# Reading a minibinder interface on an ABM domain

Target, an ABM domain-containing protein from Novosphingobium: MAIGGLVRLVPKPGAEAELLERVRDIVEDVRGEPGNVVAYVLRDDANPDDVLMFELFADDAAIAAHRAAPHSHEKGPKIAALLAKPMESQFVETRESLG

Starting minibinder: MKYDALIIFDDDPDKVRVAFLDEDGEVSVIPPEFSLSELDSEELKEVERIIVFDPKTKTVYPALKEGFEELLEKLDEFPEERREVLEEVIKRAQ

Structure prediction before any mutation:
Amino acid sequence: MAIGGLVRLVPKPGAEAELLERVRDIVEDVRGEPGNVVAYVLRDDANPDDVLMFELFADDAAIAAHRAAPHSHEKGPKIAALLAKPMESQFVETRESLG
Amino acid sequence: MKYDALIIFDDDPDKVRVAFLDEDGEVSVIPPEFSLSELDSEELKEVERIIVFDPKTKTVYPALKEGFEELLEKLDEFPEERREVLEEVIKRAQ
């Protein structure tokens, strides 16, 4: 059962461009994870400075591997330092994979 | 050109957010809202996979094109206020 999440990252004033660059960078690493189905960087027109990440993983083992990945430990704190507030995330379960 | 389409339900039941997500990981912009009449039917026909995300029920439905009719048959699993919008988006993507 695939597991997805939408994460909102709110930058400190002046950190908007650096946040986007760093998020694009780590998303490339996430896409390289064996259990990653998709990883996307999204923008929100209603909050154009915010950065959204949408991620979908194949199963619980894939999420565990994602959290343990070296890029999560190496790049995550640098992203966290750019945020005006803690990340907001929603973890969801797929009800069914069709097709 | 092949895309995923991410459909995100809005708190307003008359609105939906649709983002087109390409394979190269380029940033896609999620519009704040738009009416169904504003959806680009031609771009929707280019999608390979629809990913429906309902933040209220915390549910994700990835559906390849082969699964679109099956997803339409399962509309009753969504809140009633979501069904017309979801049905229209899926039909336009066929």
């Amino acid at each position: 059962m695939a597991i997805g999440g939408l994460v909102r990252l709110v930058p400190k004033p002046g950190a908007e461009a650096e946040l986007l660059e760093r998020v694009r960078d780590i998303v490339e690493d996430v896409r390289g994870e064996p259990g990653n189905v998709v990883a996307y960087v999204l923008r929100d027109d209603a909050n154009p400075d915010d950065v959204l990440m949408f991620e979908l993983f194949a199963d619980d083992a894939a999420i565990a591997a994602h959290r343990a990945a070296p890029h999560s430990h190496e790049k995550g704190p640098k992203i966290a330092a750019l945020l005006a507030k803690p990340m907001e995330s929603q973890f969801v379960e797929t009800r069914e994979s069709l097709g | 050109m092949k895309y995923d389409a991410l459909i995100i339900f809005d708190d307003d039941p008359d609105k939906v957010r649709v983002a087109f997500l390409d394979e190269d990981g380029e940033v896609s912009v999620i519009p704040p809202e738009f009416s169904l009449s504003e959806l680009d039917s031609e771009e929707l026909k280019e999608v390979e996979r629809i990913i429906v995300f309902d933040p209220k029920t915390k549910t994700v439905y990835p559906a390849l094109k082969e699964g679109f009719e099956e997803l339409l048959e399962k509309l009753d699993e969504f809140p009633e206020e979501r069904r017309e919008v979801l049905e229209e988006v899926i039909k336009r993507a066929q």

The site combined a sheet face (target L6, Y40, L42 and F54), the stretch from target R43 to D45, and the C-terminal strand around target V92 to L98. The binder met these mainly with its four strands and the loop after strand 2. All structures and outcomes here were predicted by computation, and none was measured. Replacements always refer to the binder.

## The sheet face and the C-terminal strand

L6Q+Y61L+L64Y ranked lower than the starting design. Binder L6 had rested on target F54, Y61 had hydrogen-bonded to target R95, and L64 had paired its backbone with target L98. The mutant could not be placed reliably, so its contacts offered no explanation.

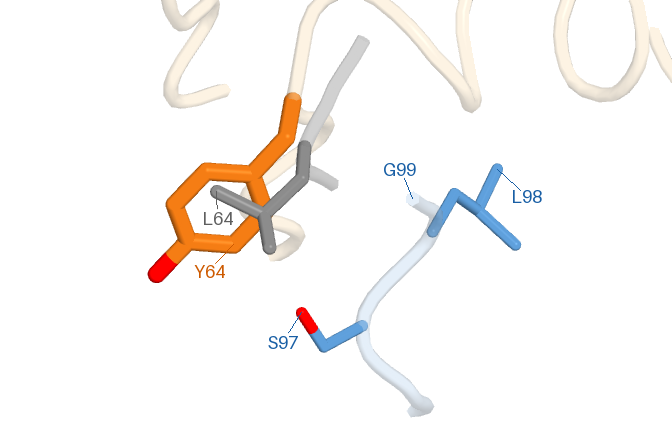
L64Y near target S97, L98 and G99, with the old side chain gray, the new one orange and target residues blue. Only one of the repeated predictions is pictured each time, with dashes for its possible hydrogen bonds; some don't hold up in repeat predictions, and the text doesn't count them.

A19Y+L21V+V27S came out far ahead in the prediction and became the current lead. On strand 2, where alanine had made no stable contact, Y19 lay against target L42 and hydrogen-bonded to the target R43 backbone. V21 kept target Y40 but released L42, and S27 only grazed the target. Binder L6 and I51 also gained Y40. Tyrosine plausibly covered L42 while its smaller neighbors made room, though no replacement was tested alone.

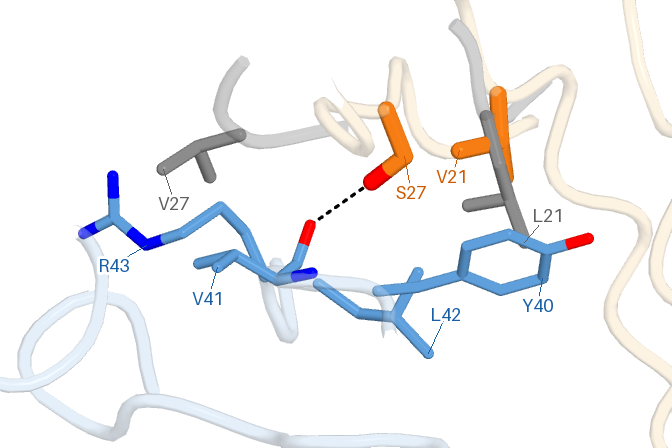
V27S and L21V near target Y40 to R43, with the old binder laid onto the new pose.

With D4F, predicted affinity fell sharply. On strand 1, aspartate had hydrogen-bonded to target Y40. Phenylalanine still touched Y40 but could not make that bond, and binder L6 lost Y40 too. This tyrosine apparently needed a polar partner as well as nonpolar cover.

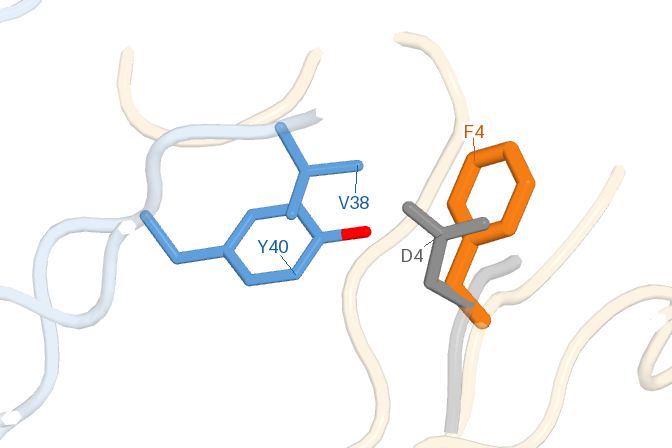
D4F beside target V38 and Y40.

P62E was predicted to stabilize the complex and joined the lead. Proline, on strand 4, had sat against target L56 and S97. Glutamate kept the backbone bond to target L98 and added another to E96, a salt bridge to R95 and a hydrogen bond to S97. Unlike proline, it has a backbone NH for strand pairing, which probably helped alongside its charge.

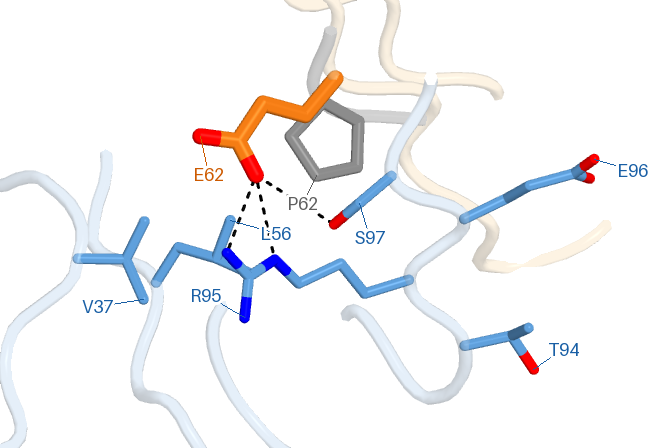
P62E with target L56, R95, E96 and S97.

## The loop after strand 2 and the strand 4 pairing

L6W+E26A+E66R+E70K ranked much lower than the current lead. Tryptophan retained leucine's partners, but A26 lost the loop's salt bridge to target R24, and K70 lost a hydrogen bond to target G99. R66 made no lasting contact. Binder G25 and S27 also unpaired from target V41, suggesting a loosened loop.

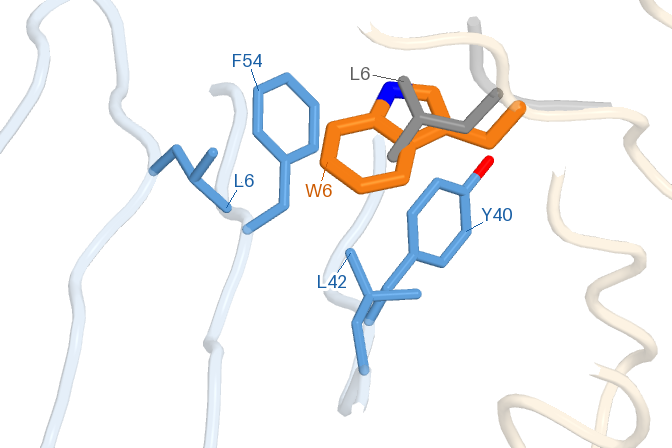
L6W among target L6, Y40, L42 and F54.

E26R+I30V+V60E also fell far behind in the prediction. Arginine put a positive charge where glutamate had paired with target R24, and the loop again released target V41. Position 30 lost only a faint contact. E60 gained a salt bridge to target R95 but gave up valine's packing against target V92.

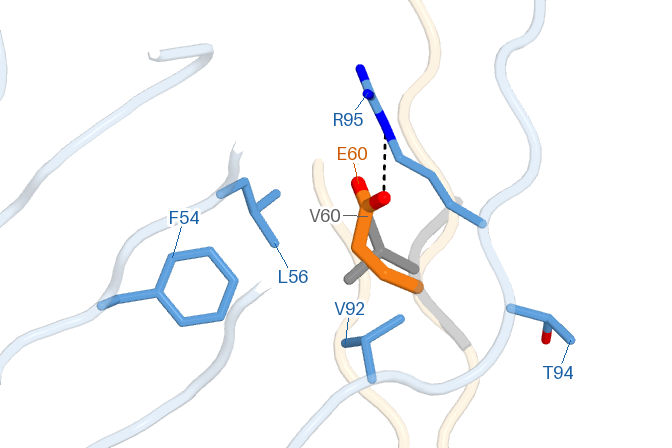
V60E near target L56, V92 and R95.

V60M alone lowered predicted affinity. Methionine reached additional target residues, G4 and T94, but its backbone bonded to R95 instead of T94 and E96. Valine, being β-branched, favors strands and may have held the pairing in better register.

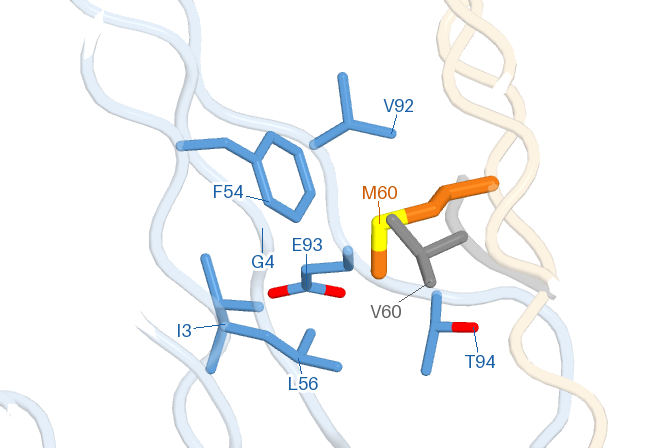
V60M among target G4, L56, V92 and T94.

The mutant L6K+E23Q+E62D came out behind in the prediction. Lysine hydrogen-bonded to target Y40 but left L42 and F54, and Q23 lost a backbone bond to target R31. The shorter D62 kept the salt bridge to target R95 without the bond to S97. Any of these losses could have mattered.

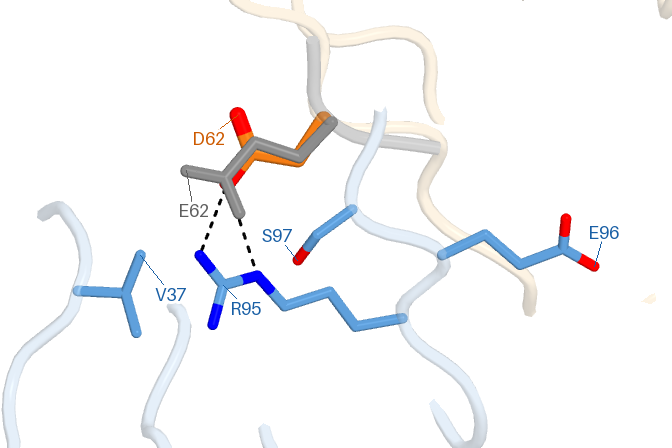
E62D beside target R95, E96 and S97.

## The hydrophobic center and its rim

L6Y+I8W+I30D+Y61H ranked far lower. Binder L6 and I8 had fitted against the target's sheet face, I30 had brushed target D45, and Y61 had lain on target E96. Two larger rings may have crowded the center, but without a dependable model of the complex that remained a guess.

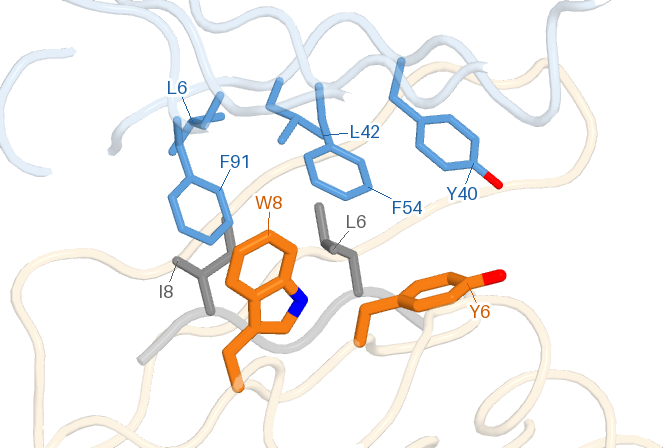
L6Y and I8W near target L6, Y40, L42 and F54.

Y19R+G25L+F53L+T59S was predicted to destabilize the complex strongly. R19 preserved tyrosine's contacts. On strand 3, however, leucine reached only target L6 and F54, whereas phenylalanine had also spanned Q90, F91 and V92. S59 largely withdrew from target T94, and L25 traded glycine's backbone bond to target V41 for contacts with R31 and Y40. Thinner central packing was one likely cost.

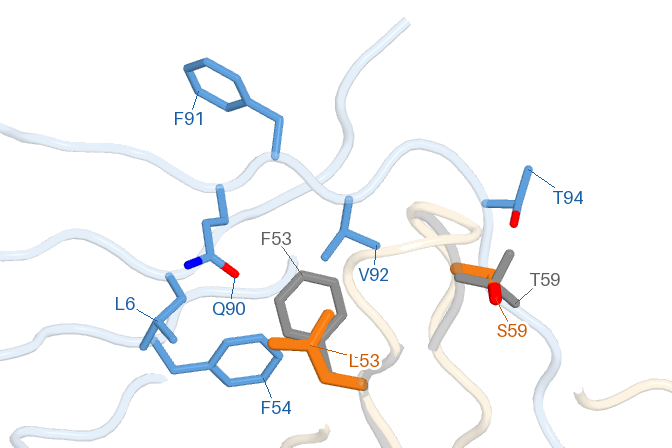
F53L and T59S with target L6, F54, Q90 to V92, and T94.

Predicted affinity dropped steeply with T59V+V60E+K74R. V59 still touched target T94, and R74 kept the salt bridge to target E96 while leaving L98. E60 again paired with target R95, this time abandoning both L56 and V92. A carboxylate seemed a poor fit for that hydrophobic patch, although it was never tested alone.

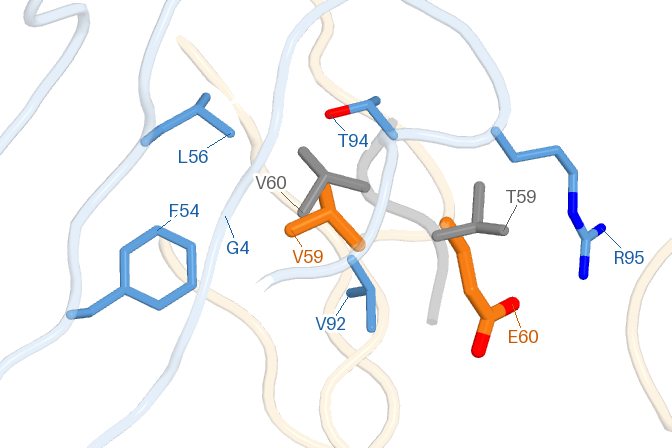
V60E and T59V near target L56, V92, T94 and R95.

R17K+R49H+E70Q left the ranking essentially unchanged, and the lead was kept. K17 removed a close approach of like charges with target R8, H49 remained marginal, and Q70 touched target G99 without glutamate's hydrogen bond. These rim positions were either tolerant or offset one another.

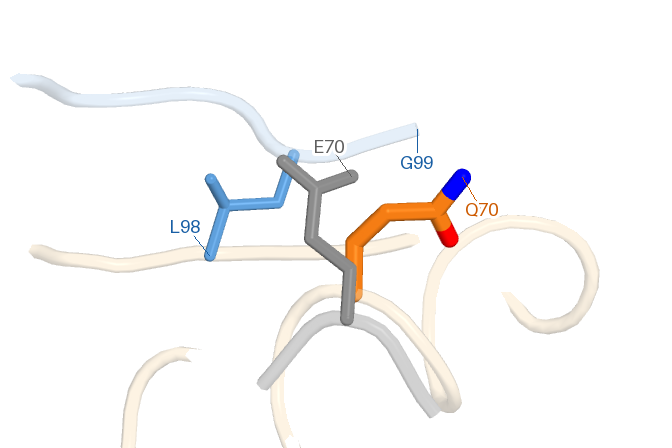
E70Q beside target L98 and G99.

P32S+L64K+E66S+K74R ranked higher and became the current lead. Proline had offered the target no consistent contact, whereas S32 hydrogen-bonded to target D45 through both backbone and side chain. K64 and S66 stayed peripheral, and R74 maintained the salt bridge to target E96. Serine's hydrogen-bond donors suited an aspartate and were the likeliest source of the gain, though four replacements came together.

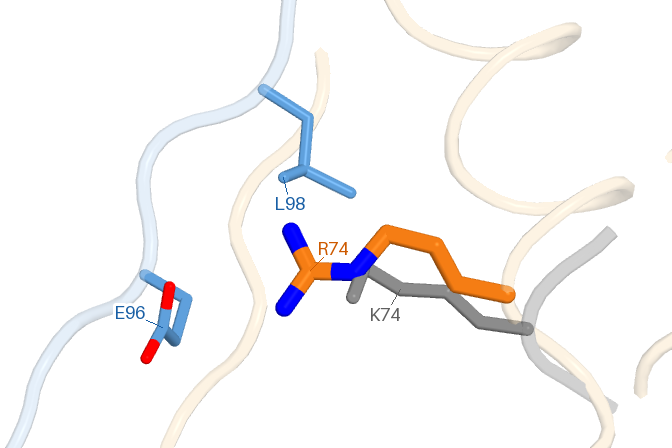
K74R with target E96 and L98.

## The backbone contacts on either flank

V60M, made on this lead, came out behind in the prediction. Methionine preserved the backbone pairing this time but moved from target V92 to F54 and L56, while binder I51 lost target V38 and F54. A register shift therefore could not explain both methionine mutants. In each, the longer side chain seemed to disturb neighboring packing.

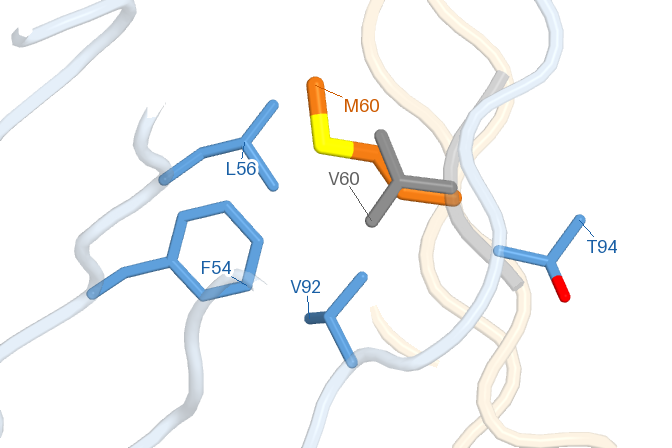
V60M among target F54, L56, V92 and T94.

With G25S, predicted affinity fell. Glycine had paired its backbone with target V41, while serine merely skimmed target R31. Binder E23 and S27 lost their backbone bonds too, so even a small side chain appeared to unsettle the loop.

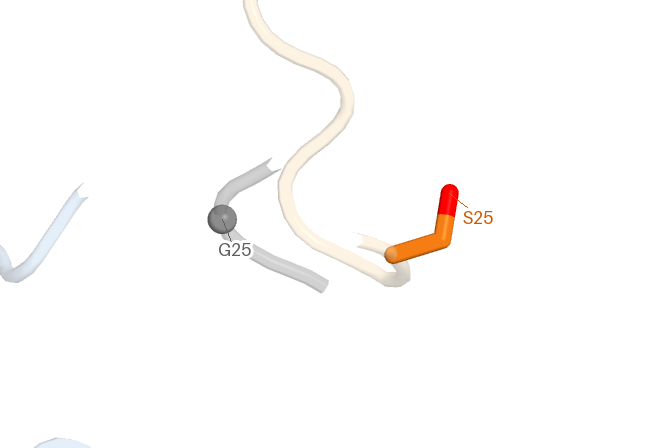
G25S, with the old binder laid onto the new pose and no target residue near enough to draw.

G25L likewise ranked lower. The same loop bonds disappeared, and leucine hardly reached target R31. Since polar and nonpolar replacements behaved alike, the loop probably depended on glycine's lack of a side chain or its unusual backbone freedom.

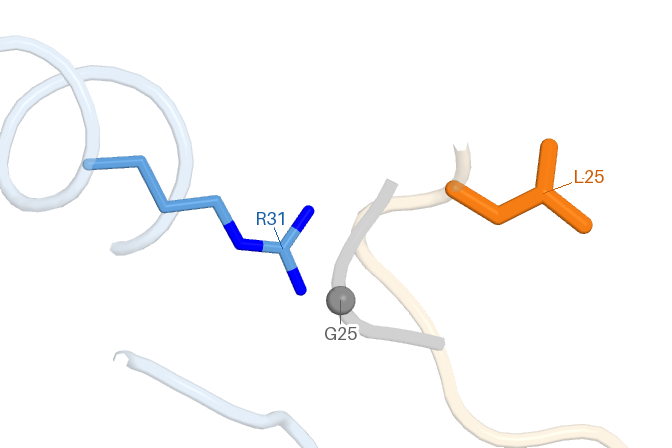
G25L near target R31, with the old binder laid onto the new pose.

L6K+E26K+S27E+P31R came out well behind in the prediction. K6 retained leucine's partners, and binder position 31 stayed marginal. E27 formed salt bridges with target R24 and R43, but K26 lost its hold on R24, and the loop's backbone bonds to target V41 vanished. The new charge pairs apparently could not make up for these losses.

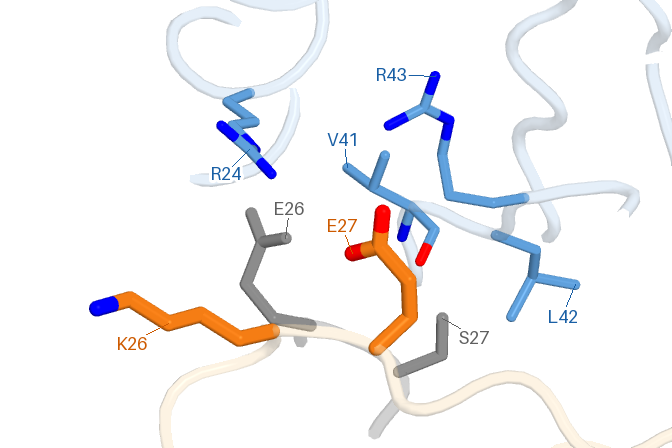
S27E and E26K near target R24, V41, L42 and R43.

I51V+E62R+S66F was predicted to destabilize the complex severely. The shorter V51 kept target F54 but lost V38 and Y40. R62 retained its backbone pairing, yet forfeited the salt bridge to target R95 and the bond to S97. F66 gained target L98, evidently too little to offset reduced central packing and a reversed charge.

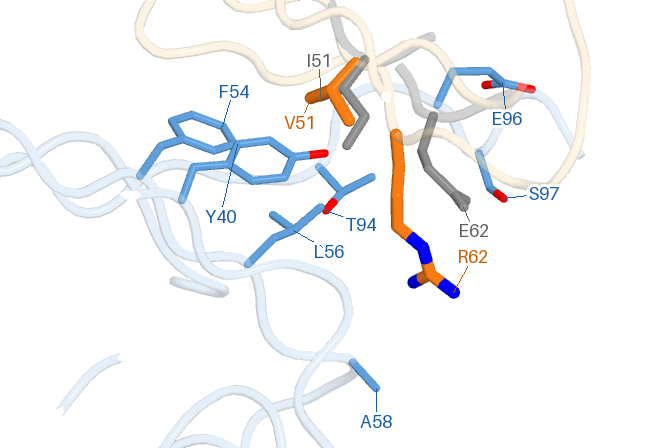
E62R and I51V with target Y40, F54, E96 and S97.

## What the target wanted

The best design carried A19Y+L21V+V27S+P32S+P62E+L64K+E66S+K74R and ranked far above the start, with a confidently predicted interface.

Its sequence: MKYDALIIFDDDPDKVRVYFVDEDGESSVIPSEFSLSELDSEELKEVERIIVFDPKTKTVYEAKKSGFEELLERLDEFPEERREVLEEVIKRAQ

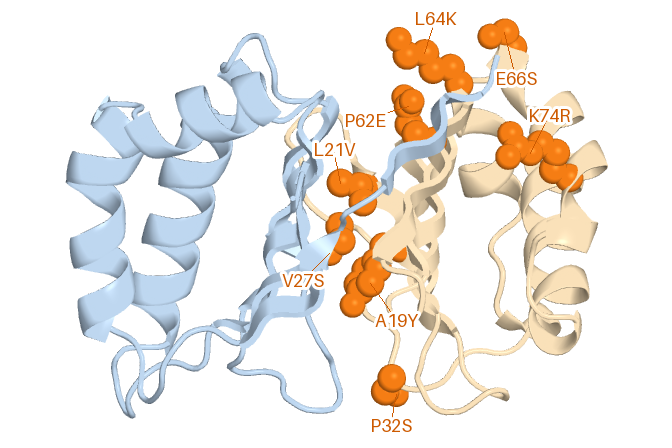
The whole final complex, with the target pale blue, the binder pale orange and side chains that differ from the start as orange spheres.

The predictions favored a closely fitted hydrophobic center, with binder L6, Y19, V21, I51 and F53 covering target L6, Y40, L42 and F54, and binder D4 supplying a polar partner for Y40. Along the target's C-terminal strand they favored backbone pairing, a compact valine at binder 60, glutamate at 62 facing target R95, and a basic residue at 74 facing target E96. In the binder's loop they favored G25 and a small S27 against target V41, an acid at 26 for target R24, and hydrogen-bond donors at 32 for target D45.

Single replacements argued against phenylalanine at binder 4, methionine at 60, and serine or leucine at 25. Less directly, the combined mutants argued against shrinking 51 or 53, placing bulky rings or polar residues at 6, putting an acid at 60, and reversing the charge at 26 or 62. Added contacts were generally not favored when they came at the expense of existing packing or backbone pairing.